Nanobody substitutions at a helical site on a PIN domain-containing protein

The site on this PIN domain-containing protein from Alphaproteobacteria poses a mixed chemical problem. Its helices present leucines, alanines and a tryptophan, which offer nonpolar surface, alongside acidic side chains that are costly to bury without a polar partner.

Target sequence: MRCGVATSRPFFDTNVLVYLIASESARAQRSAAIMAAGGCVSVQVLNEFVSVTRRKQSLDWDAVEAWLDLFRSDLTVVPMTSETQARATAIARRRQINIYDATILAAAEQAGCDVVFTEDLQHGQVIGGLTIRNPFLDP

Starting nanobody sequence: QVQLQESGGGLVQPGGSLRLSCAASGDIFDFLLTGWYRQSPGKQRELVATILVKFGLSHVYSVKGRFTISRENAKNAWYLQMNSLKPEDTGVYYCHALSSSGRLSWGQGTQVTVSS

The predicted pose of the binder on its target:
Amino acid sequence: MRCGVATSRPFFDTNVLVYLIASESARAQRSAAIMAAGGCVSVQVLNEFVSVTRRKQSLDWDAVEAWLDLFRSDLTVVPMTSETQARATAIARRRQINIYDATILAAAEQAGCDVVFTEDLQHGQVIGGLTIRNPFLDP
Amino acid sequence: QVQLQESGGGLVQPGGSLRLSCAASGDIFDFLLTGWYRQSPGKQRELVATILVKFGLSHVYSVKGRFTISRENAKNAWYLQMNSLKPEDTGVYYCHALSSSGRLSWGQGTQVTVSS
């Protein structure tokens, strides 16, 4: 039996943000839905957003900055510290995953998140206090 | 080309209200984001409010519920209702819009001055 109102604190991987640009697709609608109440990203996720949208979607810098302003205003941005990096390395070693995914998990832990929305790790997996969910699979 | 024109700025007493309007004209366009920035003297331009047009979602930032953003779909216009104005709200307010093509457009700015 669930208790009353519980606060969920989601962490969003880069593709969740990138799909917002494709506003006419099911992925764009799903991204908007899961982000509607806010959540967390890391500085790494924002830098990846810049890289992807500049390179693959050819957004000009003014457009990229407009999206970054929105993300920094709507979301909690988790800083990258030496402790974040050390934790990411420990996770990568223990779980045998690449450092990039491990950094997502370390940042989510640092922010006190309970769920990580990503396509890059196995849906339903529990890592520490984090539940991994791929929001672009079936409902 | 898309052109944006702000109106509704001016001088107002603390505690007063203003309503800013942004009207879009020019080529037919499909906006992803519409909203408002402001720039106070000596400060960087900051995002005040935005509408994610395709999702019908609006967000207002850093003003603790005193401002409301709205959009009039039929007129390609959006508005910033500013209530309980404070001296720190003084600045130049710019509307902006991001099209689906990735192009960002800005208005020329309208001055808002909150002073006794």

Every structure and outcome here is a computed prediction that no experiment has confirmed. Numbering is sequential along each chain and follows no antibody scheme. Each round alters the incumbent, the best nanobody so far, and is compared with it.

Round 1 introduces L33I in CDR1, and the design ranks far lower. Leu33 lies against target Trp67 and Leu70, whereas the isoleucine variant has no reliable placement. Branching next to the backbone may suit this spot poorly.

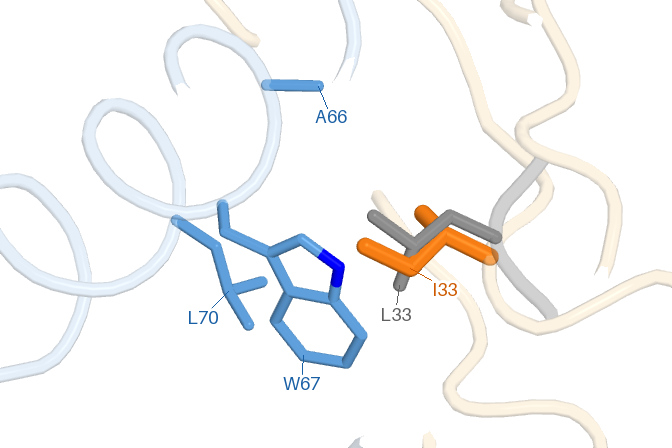
L33I near target Ala66, Trp67 and Leu70, with the old side chain gray, the new one orange and the target blue. In every panel, a dashed line is a polar contact in that particular model; the description keeps to bonds found in a majority of the models.

Round 2 combines L33M, T50I, H59K and S100N, and predicted binding is stronger. Met33 keeps the contact with target Trp67 but not Leu70, which CDR2 Ile50 only grazes. Also in CDR2, Lys59 replaces histidine's hydrogen bond to target Asp74 with a salt bridge and hydrogen-bonds to the target Ala36 backbone. CDR3 position 100 makes no lasting contact with either side chain. The charge pair plausibly helps, although this round cannot apportion credit. All four substitutions carry forward.

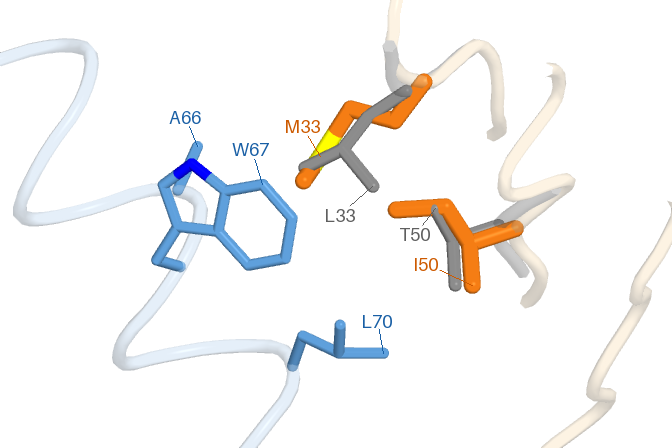
L33M and T50I beside target Ala66, Trp67 and Leu70.

Round 3 makes the reversion M33L, and predicted affinity decreases sharply. Both residues touch target Trp67, so the contacts do not explain the loss. Methionine matters in this background, perhaps because its flexible, unbranched chain fits the indole ring better.

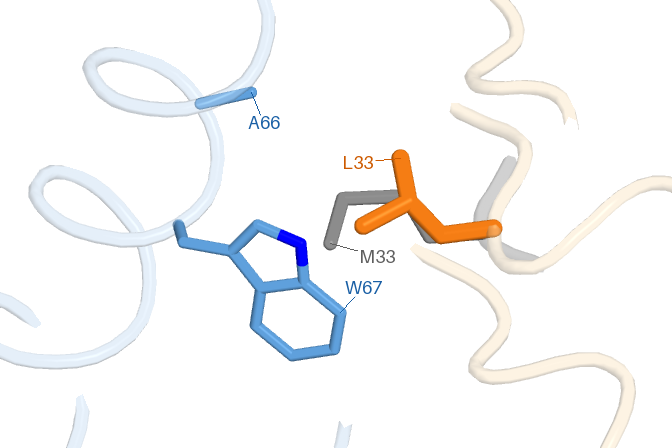
M33L beside target Ala66 and Trp67.

With L32I in CDR1, round 4 leaves the ranking essentially unchanged. Leu32 has no persistent contact, and Ile32 only brushes target Trp67. A new backbone hydrogen bond from binder Lys54 to target Gln29 brings no evident benefit, and the incumbent stays.

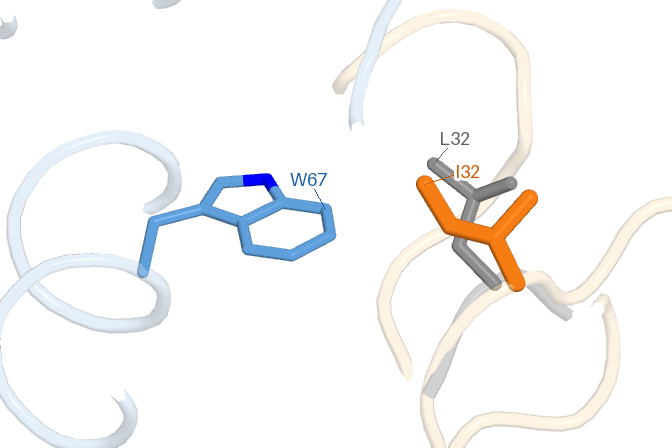
L32I beside target Trp67.

Round 5 tests V53L in CDR2, and the modelled interface deteriorates severely. Val53 makes no consistent target contact, yet the leucine variant cannot be placed with confidence. The contacts offer no explanation, though valine may support the loop's shape.

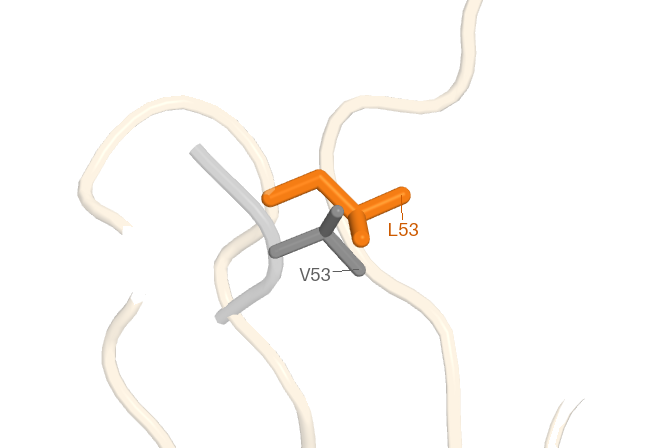
V53L, with no target residue near enough to draw.

After F55N in round 6, the design is predicted to bind far more weakly. The CDR2 Phe55 ring covers target Leu20, Ala28, Gln29 and Ala32, and with asparagine no dependable complex emerges. A small polar amide is probably a poor cover for this largely nonpolar patch.

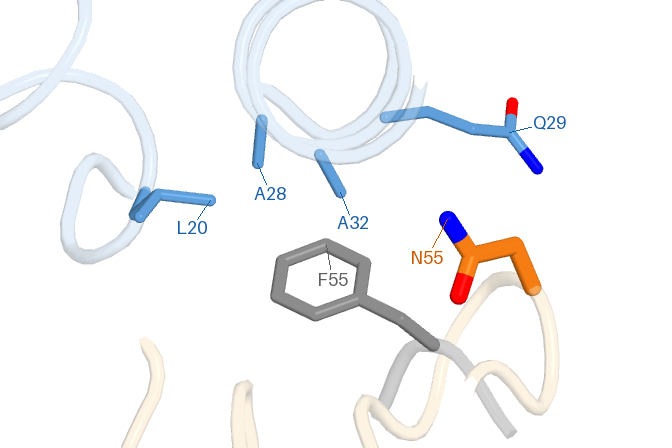
F55N among target Leu20, Ala28, Gln29 and Ala32.

Round 7 makes K54Y in CDR2, and predicted affinity holds about level. Lysine's hydrogen bond to the target Ala22 backbone gives way to tyrosine contacts with target Ser23 and Glu24, a hydrogen bond to Glu24 and a backbone bond to Gln29. Binder Phe55 also reaches target Ser23. The added contacts yield no net gain, and Lys54 remains.

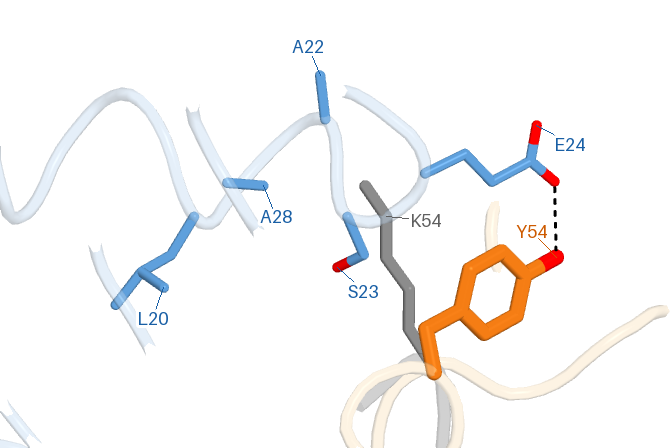
K54Y near target Leu20, Ala22, Ser23, Glu24 and Ala28.

Round 8 joins K54Y, F55G, G102Q and R103Y, and the design ranks lower. Gly55 gives up the ring's contacts, while Tyr54 moves onto target Leu20, Ala28 and Ala32. In CDR3, Gln102 hydrogen-bonds to the target Gln57 backbone, and position 103 remains unengaged. Tyrosine may partly stand in for the missing phenylalanine, but the individual effects are not separable.

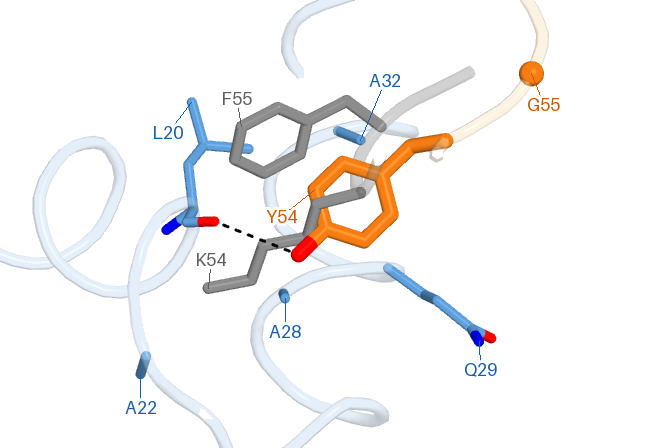
K54Y and F55G near target Leu20, Ala22, Ala28, Gln29 and Ala32, with the old binder superposed on the new pose.

Predicted binding is much weaker in round 9, which combines M33L, K54V, K59D and L104N. No trustworthy pose results. M33L is already damaging alone; in addition, Asp59 would bring a like charge toward target Asp74, and Asn104 removes a CDR3 leucine that rests on target Asp62 and Ala66.

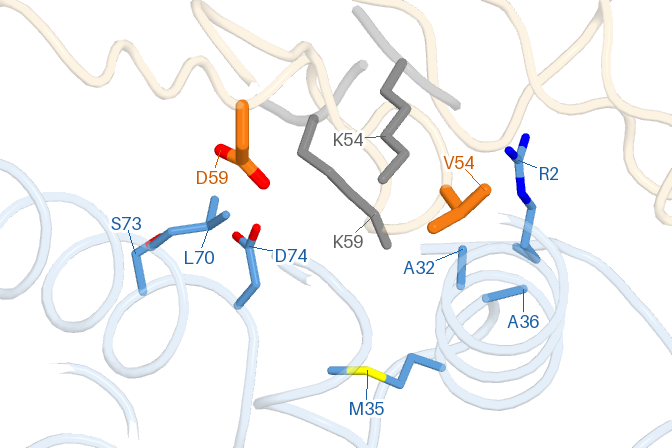
K59D and K54V, with target residues including Ala36, Ser73 and Asp74.

Round 10 shortens a CDR3 side chain with L98V, and the ranking barely moves. Leucine sits against target Ala63 and Trp67, whereas valine only skims these and Ala66. Binder Leu104 loses target Ala66, but Ile50 settles against target Leu70, and binder Gly102 and Leu104 form backbone hydrogen bonds with target Asp60. These shifts may offset one another. Leu98 stays.

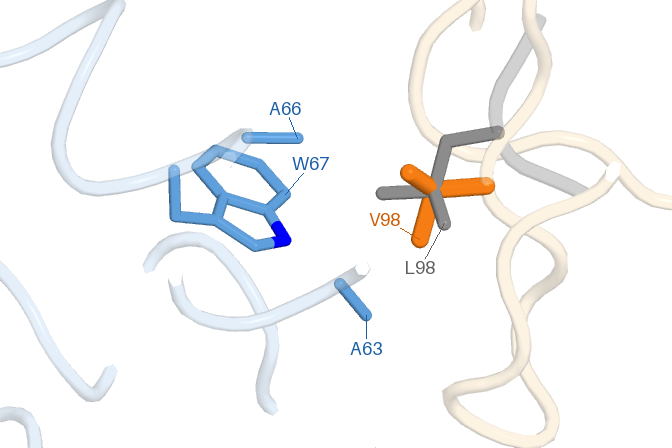
L98V beside target Ala63, Ala66 and Trp67.

L57R in CDR2, the substitution of round 11, ranks far lower. Leu57 makes only light contact with target Ala32, and the arginine variant finds no reliable pose. So light a contact hardly explains the drop; a long cationic chain may be difficult to fit among the existing neighbours.

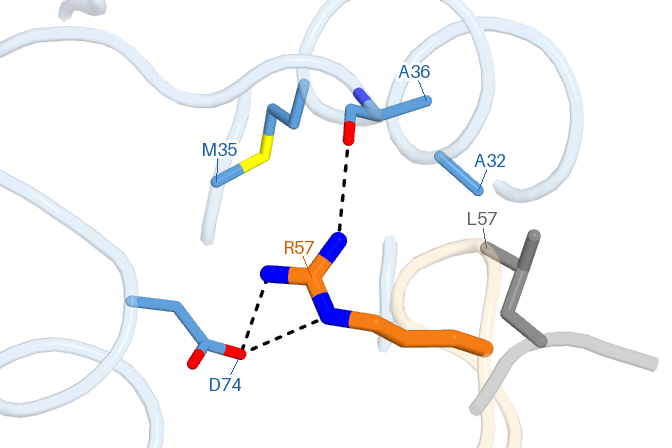
L57R near target Ala32, Met35, Ala36 and Asp74.

Round 12 combines L52W, F55Y, L57R and G102S, and predicted affinity decreases. CDR2 Trp52 extends leucine's contact with target Leu70 to Leu20 and Ala32, while Tyr55 loses Leu20. Arg57 now lies on target Ala36 and forms a salt bridge with Asp74, and Ser102 touches target Leu59. Arginine can thus be accommodated in altered surroundings, but the set still trails the incumbent.

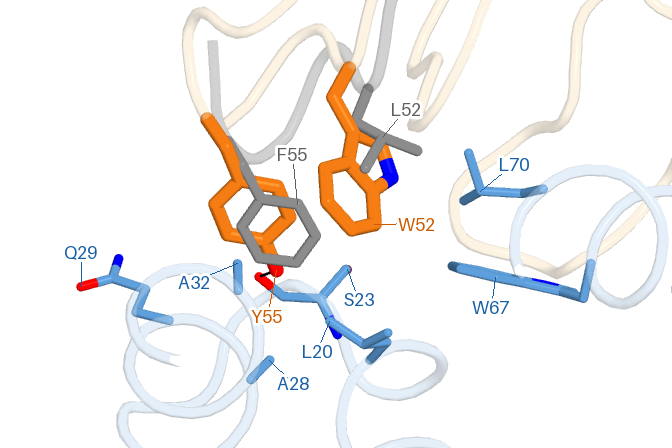
F55Y and L52W near target residues including Leu20, Ala32, Trp67 and Leu70.

In round 13, K59N makes predicted binding much weaker. Asparagine hydrogen-bonds to target Asp74, but the salt bridge and the bond to the target Ala36 backbone disappear, and the nanobody shifts position. Lysine's charge and reach both appear to matter.

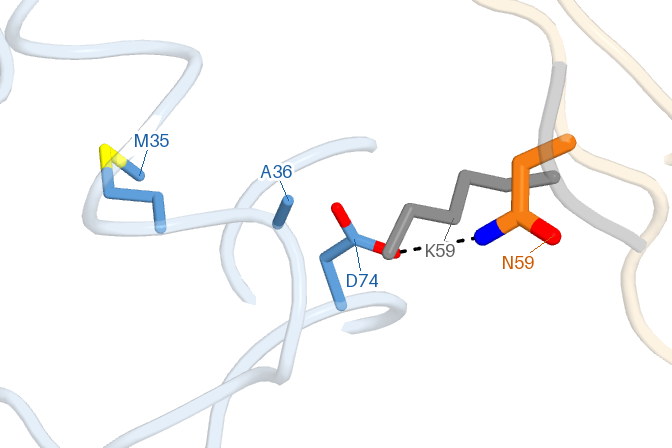
K59N near target Met35, Ala36 and Asp74.

Round 14 introduces G102N, and the modelled interface improves. Glycine only grazes target Asp60 and Ala63. Asparagine rests on target Leu59 and hydrogen-bonds to target Trp67 and the Ile21 backbone, while binder Leu57 gains contact with target Ala36. The short amide seems well sized to link these polar groups, and the variant becomes the incumbent.

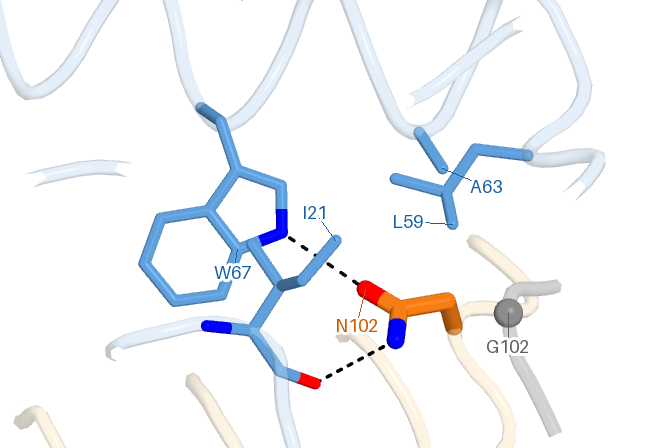
G102N among target Ile21, Leu59, Ala63 and Trp67.

Round 15 applies L52M, F55L, K59H and N102I, and the design ranks far lower. Its placement is uncertain. The set removes the aromatic ring, the lysine charge and the hydrogen-bonding amide at once, and changes the residue facing target Leu70, so no single cause can be assigned.

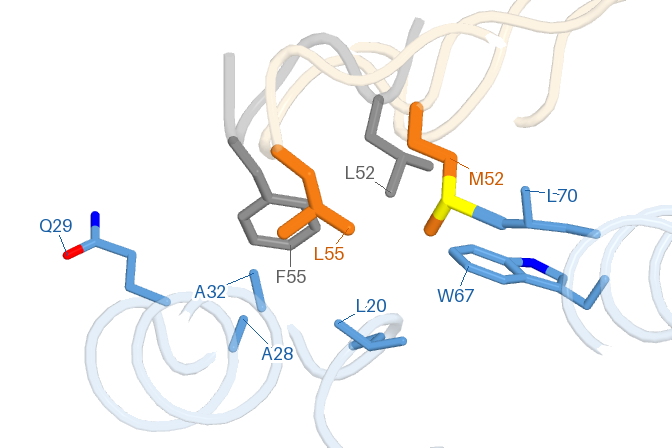
F55L and L52M near target residues including Leu20, Ala32, Trp67 and Leu70.

With L104Y in round 16, the design is predicted to bind more weakly. Tyrosine adds target Ala63 to leucine's contacts with Asp62 and Ala66. However, binder Asn102 loses its hydrogen bond to target Trp67, and binder Leu57 leaves target Ala36. The bulkier ring may disturb how the nanobody sits.

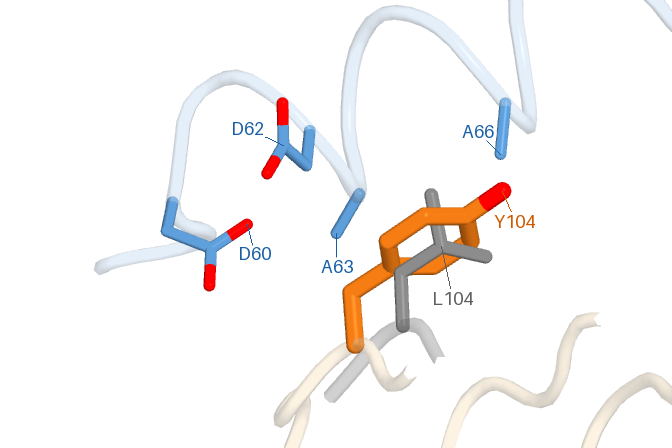
L104Y beside target Asp60, Asp62, Ala63 and Ala66.

Round 17 revisits L32I on the new incumbent, and predicted affinity is about the same. Light contacts with target Ile21 and Trp67 become firmer packing on Trp67 alone. Binder Lys54 gains hydrogen bonds to the target backbone at Leu20 and Ala22, while binder Leu57 loses target Ala36. Either isomer seems acceptable, and Leu32 stays.

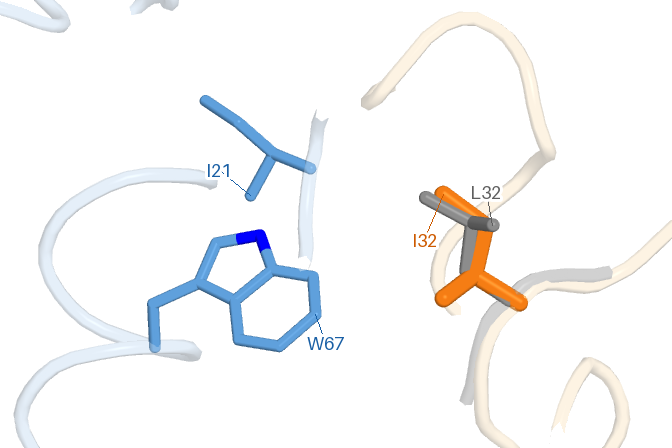
L32I beside target Ile21 and Trp67.

Round 18 combines L32N, F55W, N102G and L104V, and the modelled interface deteriorates. Asn32 touches target Trp67, Trp55 covers the same patch as phenylalanine, and Val104 trades target Ala66 for Ala63. Gly102 forfeits the amide's hydrogen bonds, a likely contributor given round 14, though it is not isolated here.

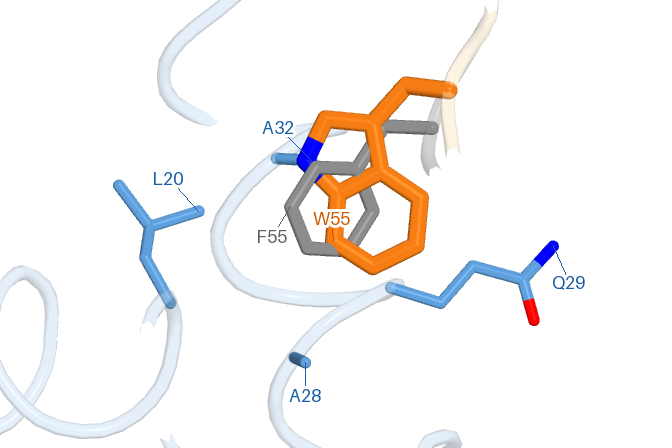
F55W among target Leu20, Ala28, Gln29 and Ala32.

The best design is the round 14 variant, carrying L33M, T50I, H59K, S100N and G102N. It ranks far higher than the starting nanobody, although its predicted interface is only moderately confident.

Final sequence: QVQLQESGGGLVQPGGSLRLSCAASGDIFDFLMTGWYRQSPGKQRELVAIILVKFGLSKVYSVKGRFTISRENAKNAWYLQMNSLKPEDTGVYYCHALSNSNRLSWGQGTQVTVSS

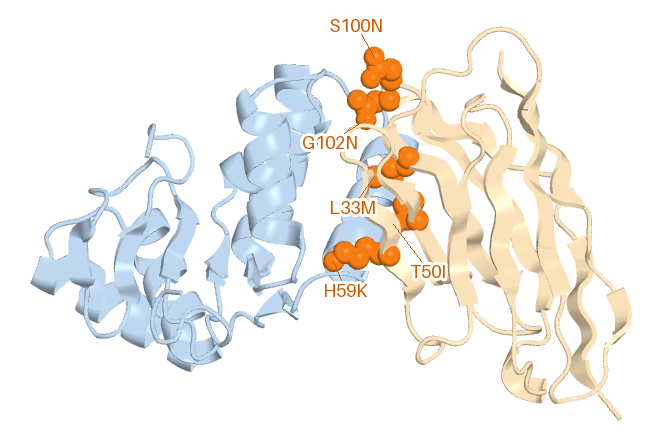
The whole final complex, with the target pale blue, the binder pale orange and side chains that differ from the start as orange spheres.

The predictions favor nonpolar cover on the target's helices, with specific polar partners nearby. The binder positions with the clearest support are flexible Met33 against target Trp67, aromatic Phe55 on the target Leu20–Ala32 patch, long cationic Lys59 at target Asp74 and Ala36, and the short amide of Asn102 between target Trp67 and the Ile21 backbone. Binder leucines 52, 57, 98 and 104 complete the packing. Framework Tyr37 and Tyr61 hydrogen-bond to target Asp69 and Asp74 respectively, but their importance is untested.

Binder positions 32, 54 and 98 tolerate the single substitutions tried. The predictions disfavor branched side chains at 33, a small polar residue at 55, loss of the lysine at 59, arginine at 57, tyrosine at 104 and leucine in place of Val53, even though that valine makes no lasting target contact. Additional contacts do not by themselves make predicted binding stronger.